Engineer: A tryptophan sits in the middle of the site on our target, a DUF4476 domain-containing protein, and an 88-residue minibinder is modelled against it.

The target sequence is: MKKFSILILLMLCPLASFAKGPNCYSWPMNMTLAWMKNENIVDIRKLDESKTKITQLVSEEIKKGVYTQIYNFVFYDTHGNSYQVITKSQASYEECSISDVNKYLISKSQVH

The starting binder is: GALEAFKERYARRFRQLAEAFNLSSTEELVEFMREFVAEEGLRLADFERPEGVRAAIRRLFREEVGIDPSEDGENFLLEHAKFLVENQ

Predicted complex (target, then binder):
Amino acid sequence: MKKFSILILLMLCPLASFAKGPNCYSWPMNMTLAWMKNENIVDIRKLDESKTKITQLVSEEIKKGVYTQIYNFVFYDTHGNSYQVITKSQASYEECSISDVNKYLISKSQVH
Amino acid sequence: GALEAFKERYARRFRQLAEAFNLSSTEELVEFMREFVAEEGLRLADFERPEGVRAAIRRLFREEVGIDPSEDGENFLLEHAKFLVENQ
């Protein structure tokens, strides 16, 4: 019978072998917030930064040292309204801003 | 000239920061940064230990955009300010 220990070892090997690239959320977040302000989507001064949810959905090396990254951002105002934006951009360990940031407003959710 | 070479080398960053500052063109970003350099009284020596210039850039971004800049944004604006001082 196969032991569960073998499966754990195999799962750990991919993590060690496939570093997911740089943690570059701040650049696409800044561009998204500026864009939302400039487009009058929300008054970004009323967003509660401590509640912002950030998820890296994709980080794929597309050539040596260059990663395509997709982020999901959920911004919340002080009343619980939310704004979900998906971003796509390219980054390297040397620099997070090596491409334009594509921004897609996915949803706006009003609490009241 | 030197400005056109700088703009070509950093073309994407110019476009991105012009967008962040809600400016219509990269030329407007250059003039915006010239005003910043002049108002802060920046000199070449300030870039030897640029912590003060970085603080001024963060104030500028907070005032004009409403958020703190990312590290990449701050670094580019520092390089832009330095370029303008060097080429006065």

How do they meet?

Analyst: That tryptophan is the target's W27, on a helical stretch that also presents N30, M31, A34 and N38. Beside it runs a target loop, E95 to V101. The binder covers both using helices 1, 4 and 5 and nearby loops. All structures and binding changes here are computed predictions, not laboratory measurements. Each step makes one mutation in the parent sequence, meaning the best design so far.

Engineer: What does I67H do, in the binder's loop after helix 4?

Analyst: It is predicted to bind far worse. I67 rests against the target's N30 and L33, whereas the histidine variant has no reliable bound arrangement. A polar ring is probably a poor substitute for an aliphatic side chain beside that leucine.

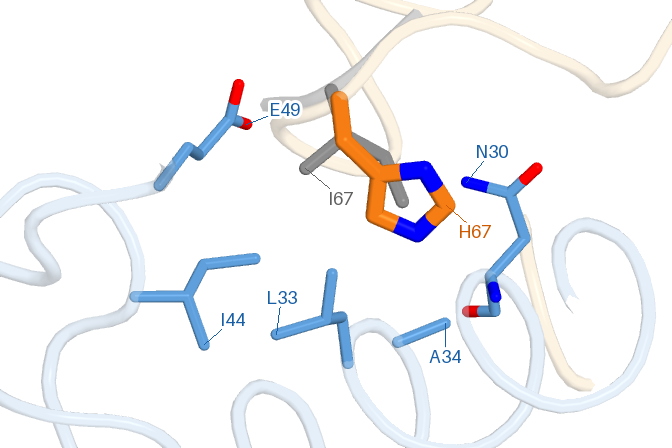
I67H laid onto the earlier design's pose, with the old side chain gray, the new one orange and target residues, including N30, L33 and I44, blue. The close-ups each come from a single predicted structure, whose polar contacts are dashed; the discussion ignores those that don't recur across predictions.

Engineer: And V65Q, on helix 4?

Analyst: Predicted binding is far weaker. Valine sits against the target's A34, and with glutamine the binder cannot be placed with confidence. Alanine offers only a methyl group, which likely suits a compact, nonpolar partner.

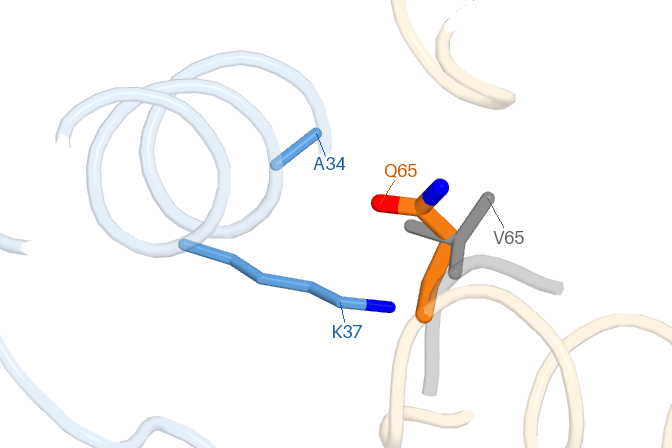
V65Q beside target residues A34 and K37.

Engineer: How does N22E fare, in the loop after helix 1?

Analyst: It ranks worse. Either side chain lies against the target's N38, but the binder's E19 loses its contact with target M31 and its salt bridge to K103. A second negative charge nearby may displace E19.

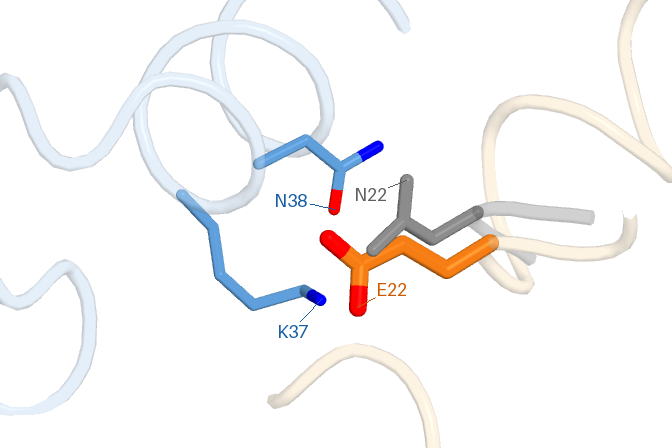
N22E with target residues K37 and N38.

Engineer: What about R13K, on helix 1?

Analyst: This is expected to enhance affinity greatly. Lysine keeps arginine's salt bridge to the target's E95, while adding packing against W27 and a hydrogen bond to S97. Its slimmer tip seems to fit better between the tryptophan and the loop. The binder's E19 loses touch with target M31, but R13K joins the parent sequence.

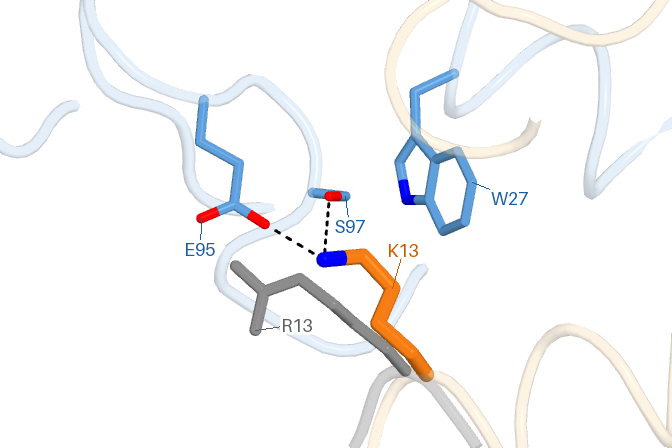
R13K among target residues W27, E95 and S97.

Engineer: What happens with N22V?

Analyst: The variant ranks far worse. Asparagine sits against the target's N38, while valine only grazes K37 and N38, and the binder's K13 comes off target W27. Asparagine readily adopts turn conformations, so it may shape this loop in a way that glutamate and especially valine cannot.

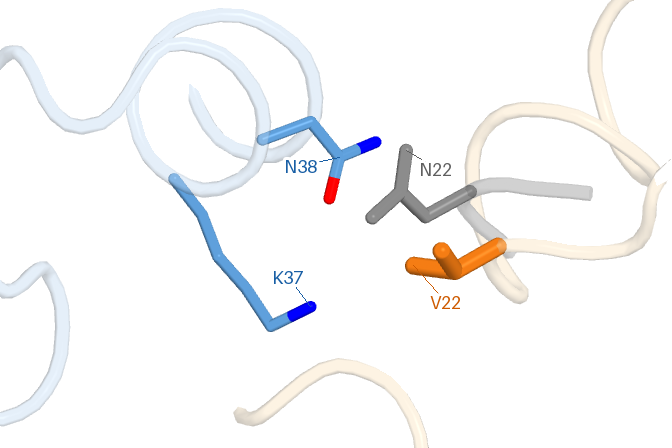
N22V near target residues K37 and N38.

Engineer: Back on helix 1, how does Q16I compare?

Analyst: It is predicted to bind much worse. Q16 lies against the target's W27 and hydrogen bonds to the S99 backbone. Isoleucine touches W27 and M31 but cannot make that bond, and the binder's K13 again loses W27. Extra nonpolar contact apparently does not replace a polar link to the target loop.

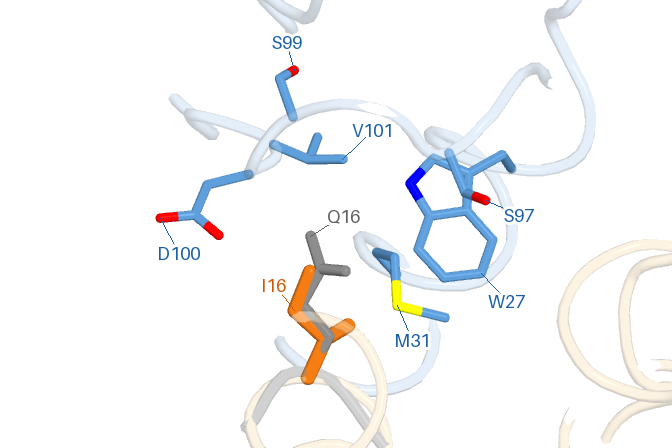
Q16I with target residues including W27, M31 and S99.

Engineer: What does V65T give?

Analyst: Far weaker predicted binding. The packing against target A34 disappears, leaving only glancing contact with K37 and I44. Threonine is nearly valine's shape, with a hydroxyl replacing a methyl, so polarity is the likely problem, as with glutamine.

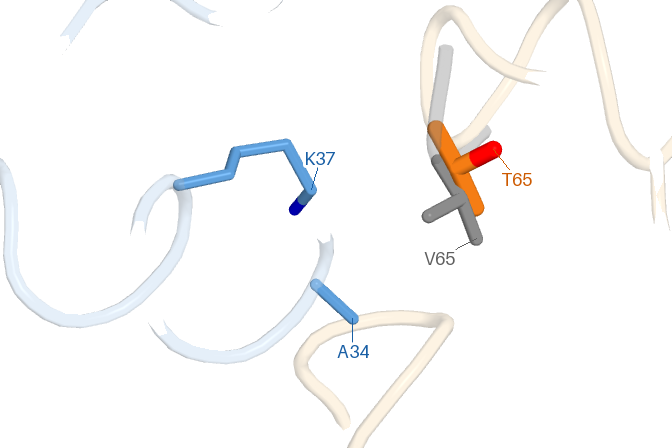
V65T beside target residues A34 and K37.

Engineer: And next door on helix 4, E64D?

Analyst: It ranks about the same, so the parent sequence keeps E64. Both acids merely brush the target's K37, and shortening the side chain presumably gives up little.

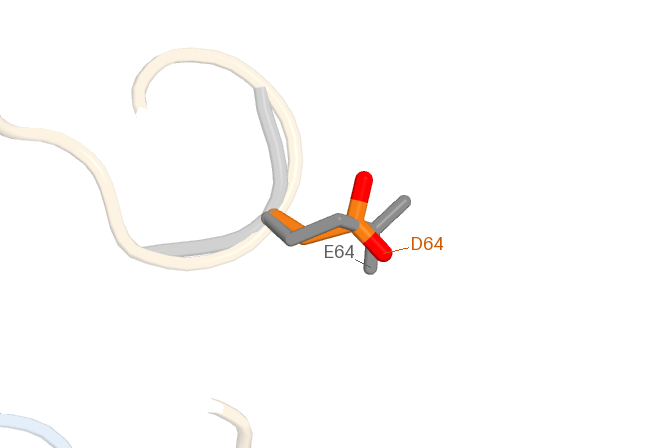
E64D, with no target residue close enough to be drawn.

Engineer: Where does Q16S land?

Analyst: Predicted binding is essentially unchanged, and Q16 stays. Serine still touches the target's W27 and hydrogen bonds to D100 in place of S99. The binder's K13, S70 and D72 all lose W27, while its A20 gains packing against target M31 and a backbone hydrogen bond to N38. These shifts may offset each other, with a polar link to the loop preserved.

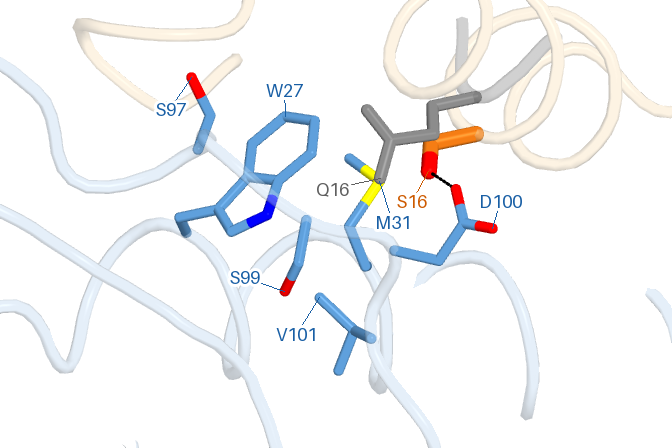
Q16S with target residues including W27, S99 and D100.

Engineer: How about Q16Y?

Analyst: That is expected to reduce affinity. Tyrosine spreads over the target's W27, M31 and D100 without the hydrogen bond to S99. The binder's V65 gains contact with target K37, but its K13 and L17 both lose W27. The ring may crowd its neighbours while leaving the loop less well anchored.

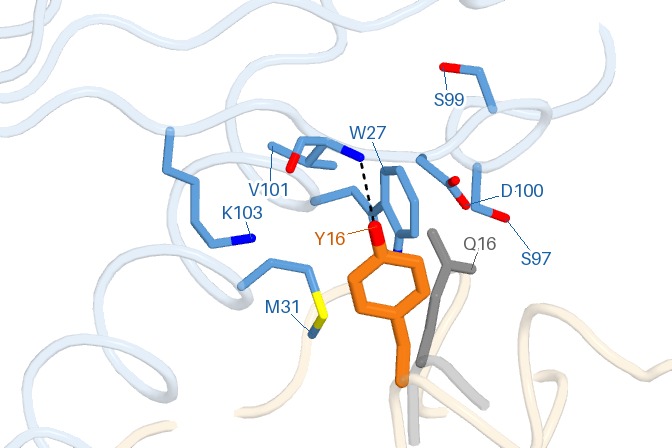
Q16Y with target residues including W27, M31 and D100.

Engineer: On helix 5, what is the effect of D72M?

Analyst: It ranks far worse, with no dependable docking. Although D72 lies near the like-charged E95 of the target, it nestles against W27, C96 and S97, and hydrogen bonds to the C96 and S97 backbone and the S97 side chain. Methionine cannot reproduce that network, which probably matters more than relieving the repulsion.

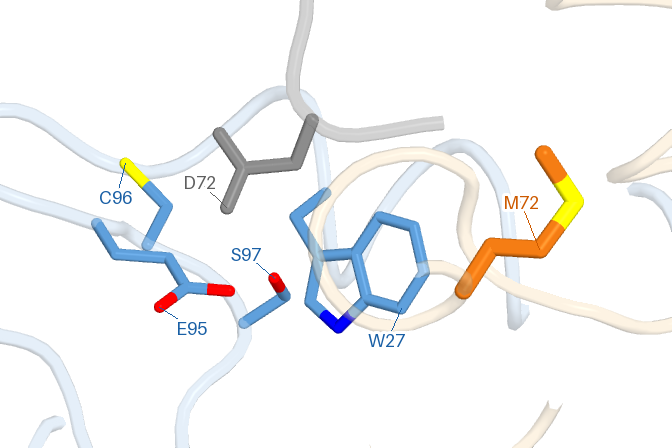
D72M laid onto the earlier design's pose, with target residues W27, E95, C96 and S97.

Engineer: What comes of F61Q, on helix 4?

Analyst: Predicted binding is much weaker. F61 only skims the target's N30, and glutamine makes no lasting target contact. The binder's S70 loses its backbone hydrogen bond to N30 and its D68 approaches the like-charged target E49, though its E64 gains a backbone bond to K37. The ring may chiefly support the binder's own structure.

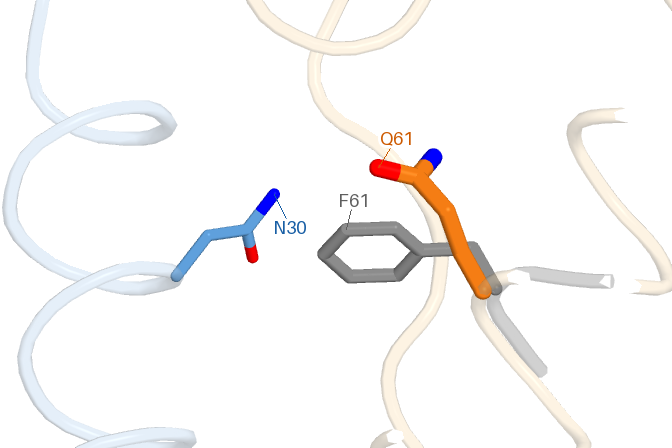
F61Q near target residue N30.

Engineer: And L17F, on helix 1?

Analyst: It is predicted to bind worse. Both residues meet the target's W27, but with phenylalanine the binder's Q16 loses its hydrogen bond to the target's S99 backbone. The added bulk may nudge helix 1 out of position.

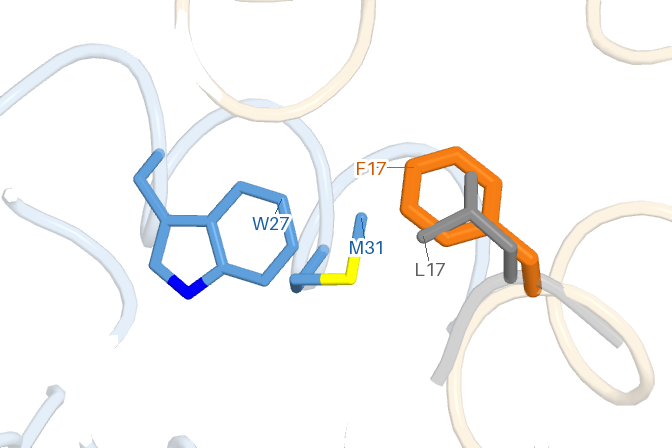
L17F beside target residues W27 and M31.

Engineer: What does Q16R do?

Analyst: It is expected to reduce affinity sharply. No trustworthy pose emerges, so there are no new contacts to explain the result. A long, charged side chain may simply not fit where glutamine lies between the target's W27 and S99.

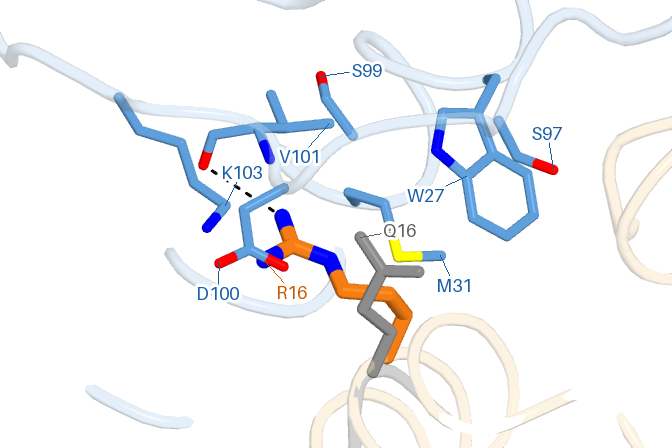
Q16R with target residues including W27, S99 and D100.

Engineer: How does E71P fare, at the start of helix 5?

Analyst: It ranks better and joins R13K in the parent sequence. Glutamate has no persistent target contact and proline only grazes the target's S26, so contacts explain little. Proline often suits a helix's first turn, and it may steady the backbone between the binder's S70 and D72.

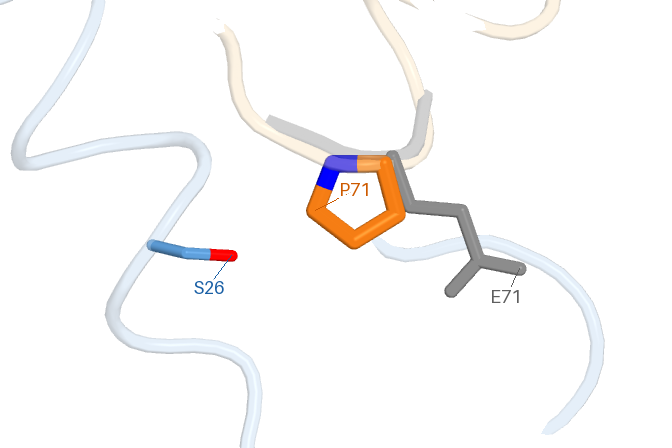
E71P near target residue S26.

Engineer: What about F61Y?

Analyst: Predicted binding stays about level, and F61 is retained. Tyrosine packs against the target's N30 and hydrogen bonds to it, and the binder's I67 reaches target I44. In exchange, the binder's S70 loses its backbone bond to N30 and its L17 loses W27. Set beside glutamine, this suggests that the aromatic ring is what counts.

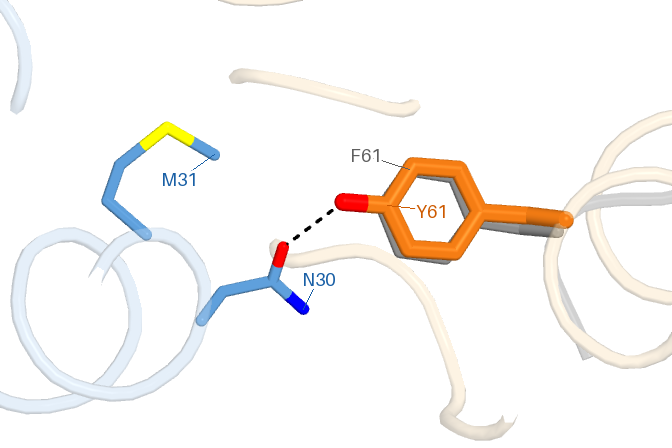
F61Y with target residues N30 and M31.

Engineer: And S70T, in the loop before helix 5?

Analyst: This step ranks far worse. Threonine still touches the target's S26, W27 and N30, but the backbone hydrogen bond to N30 goes. So do binder-to-target contacts from L17 to W27, R62 to E49 and D72 to C96, despite new links from E19 to K103 and E64 to K37. F61Y loses the same N30 bond harmlessly, so wider displacement by the added methyl is the likelier cause.

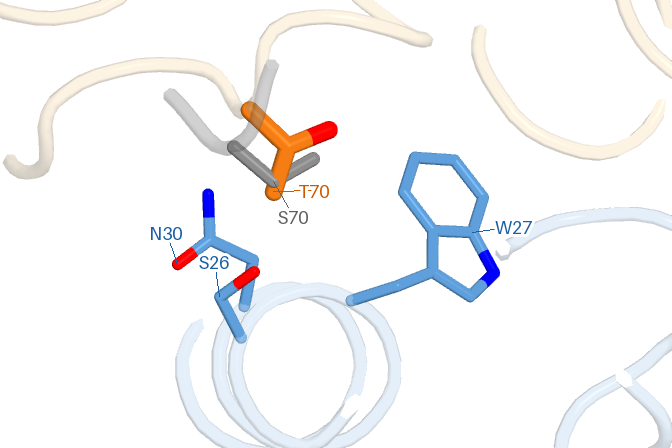
S70T among target residues S26, W27 and N30.

Engineer: What happens with R12A, on helix 1?

Analyst: It is predicted to bind better, and enters the parent sequence. Arginine lies along the target's I98 and S99 and bonds to the I98 backbone, while alanine keeps only the S99 contact. The binder's K13 now packs against target S97 and bonds to its backbone, and its Q16 gains M31 while losing the S99 bond. Its L17 also loses target W27, and its R62 loses the salt bridge to E49. Removing bulk may let helix 1 settle more favorably against the loop.

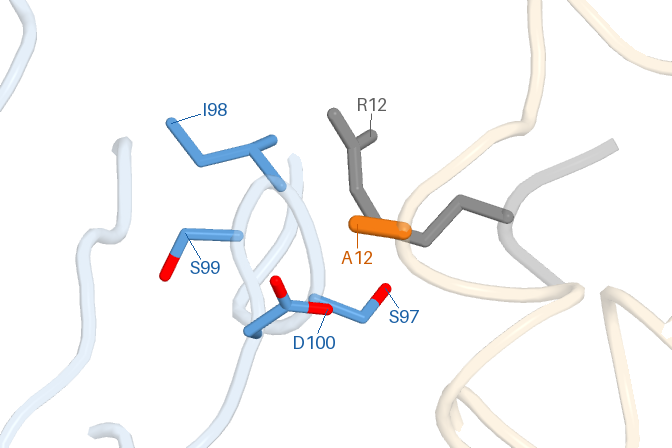
R12A beside target residues S97, I98, S99 and D100.

Engineer: How does E64R compare?

Analyst: Expected affinity hardly moves, so E64 remains. Arginine, like glutamate, makes only fleeting contact with the target's K37. Even reversing the charge seems to matter little this far out.

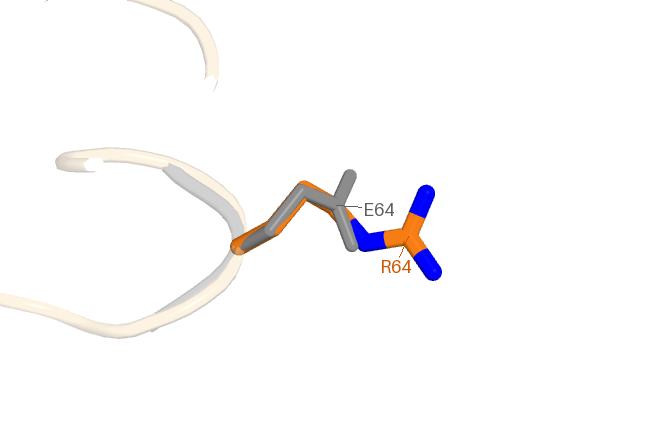
E64R, with no target residue near enough to be drawn.

Engineer: Which design ranks best overall?

Analyst: The one carrying R12A, R13K and E71P, which is predicted to bind far better than the start and has a confidently modelled interface.

Its sequence is: GALEAFKERYAAKFRQLAEAFNLSSTEELVEFMREFVAEEGLRLADFERPEGVRAAIRRLFREEVGIDPSPDGENFLLEHAKFLVENQ

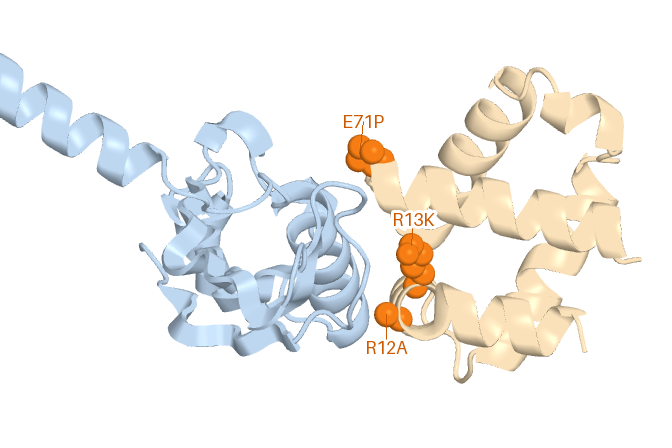
The whole final complex, with the target pale blue, the binder pale orange and the side chains changed by R12A, R13K and E71P as orange spheres.

Engineer: So what does this target want from a binder?

Analyst: Along the target's loop, the predictions favor well-fitted polar groups. In the best design, the binder's K13 pairs with E95 and bonds to the S97 backbone, its R15 pairs with D100, and its D72 bonds to C96 and S97. Its Q16 lies against W27 and M31 and now bonds to the V101 backbone. Serine ranks similarly there, while isoleucine, tyrosine and arginine rank worse. Alanine is preferred to arginine at position 12.

Along the target's helix, they favor nonpolar side chains, with binder V65 on A34 and binder I67 on L33 and I44, backed by an aromatic ring at 61. Asparagine at 22, serine at 70 and proline at 71 are the preferred residues in and beside the binder's loops, and position 64 tolerates either charge. The predictions argue against polar replacements at 65 or 67, extra bulk at 17 or 70, and giving up the hydrogen bonds at 72.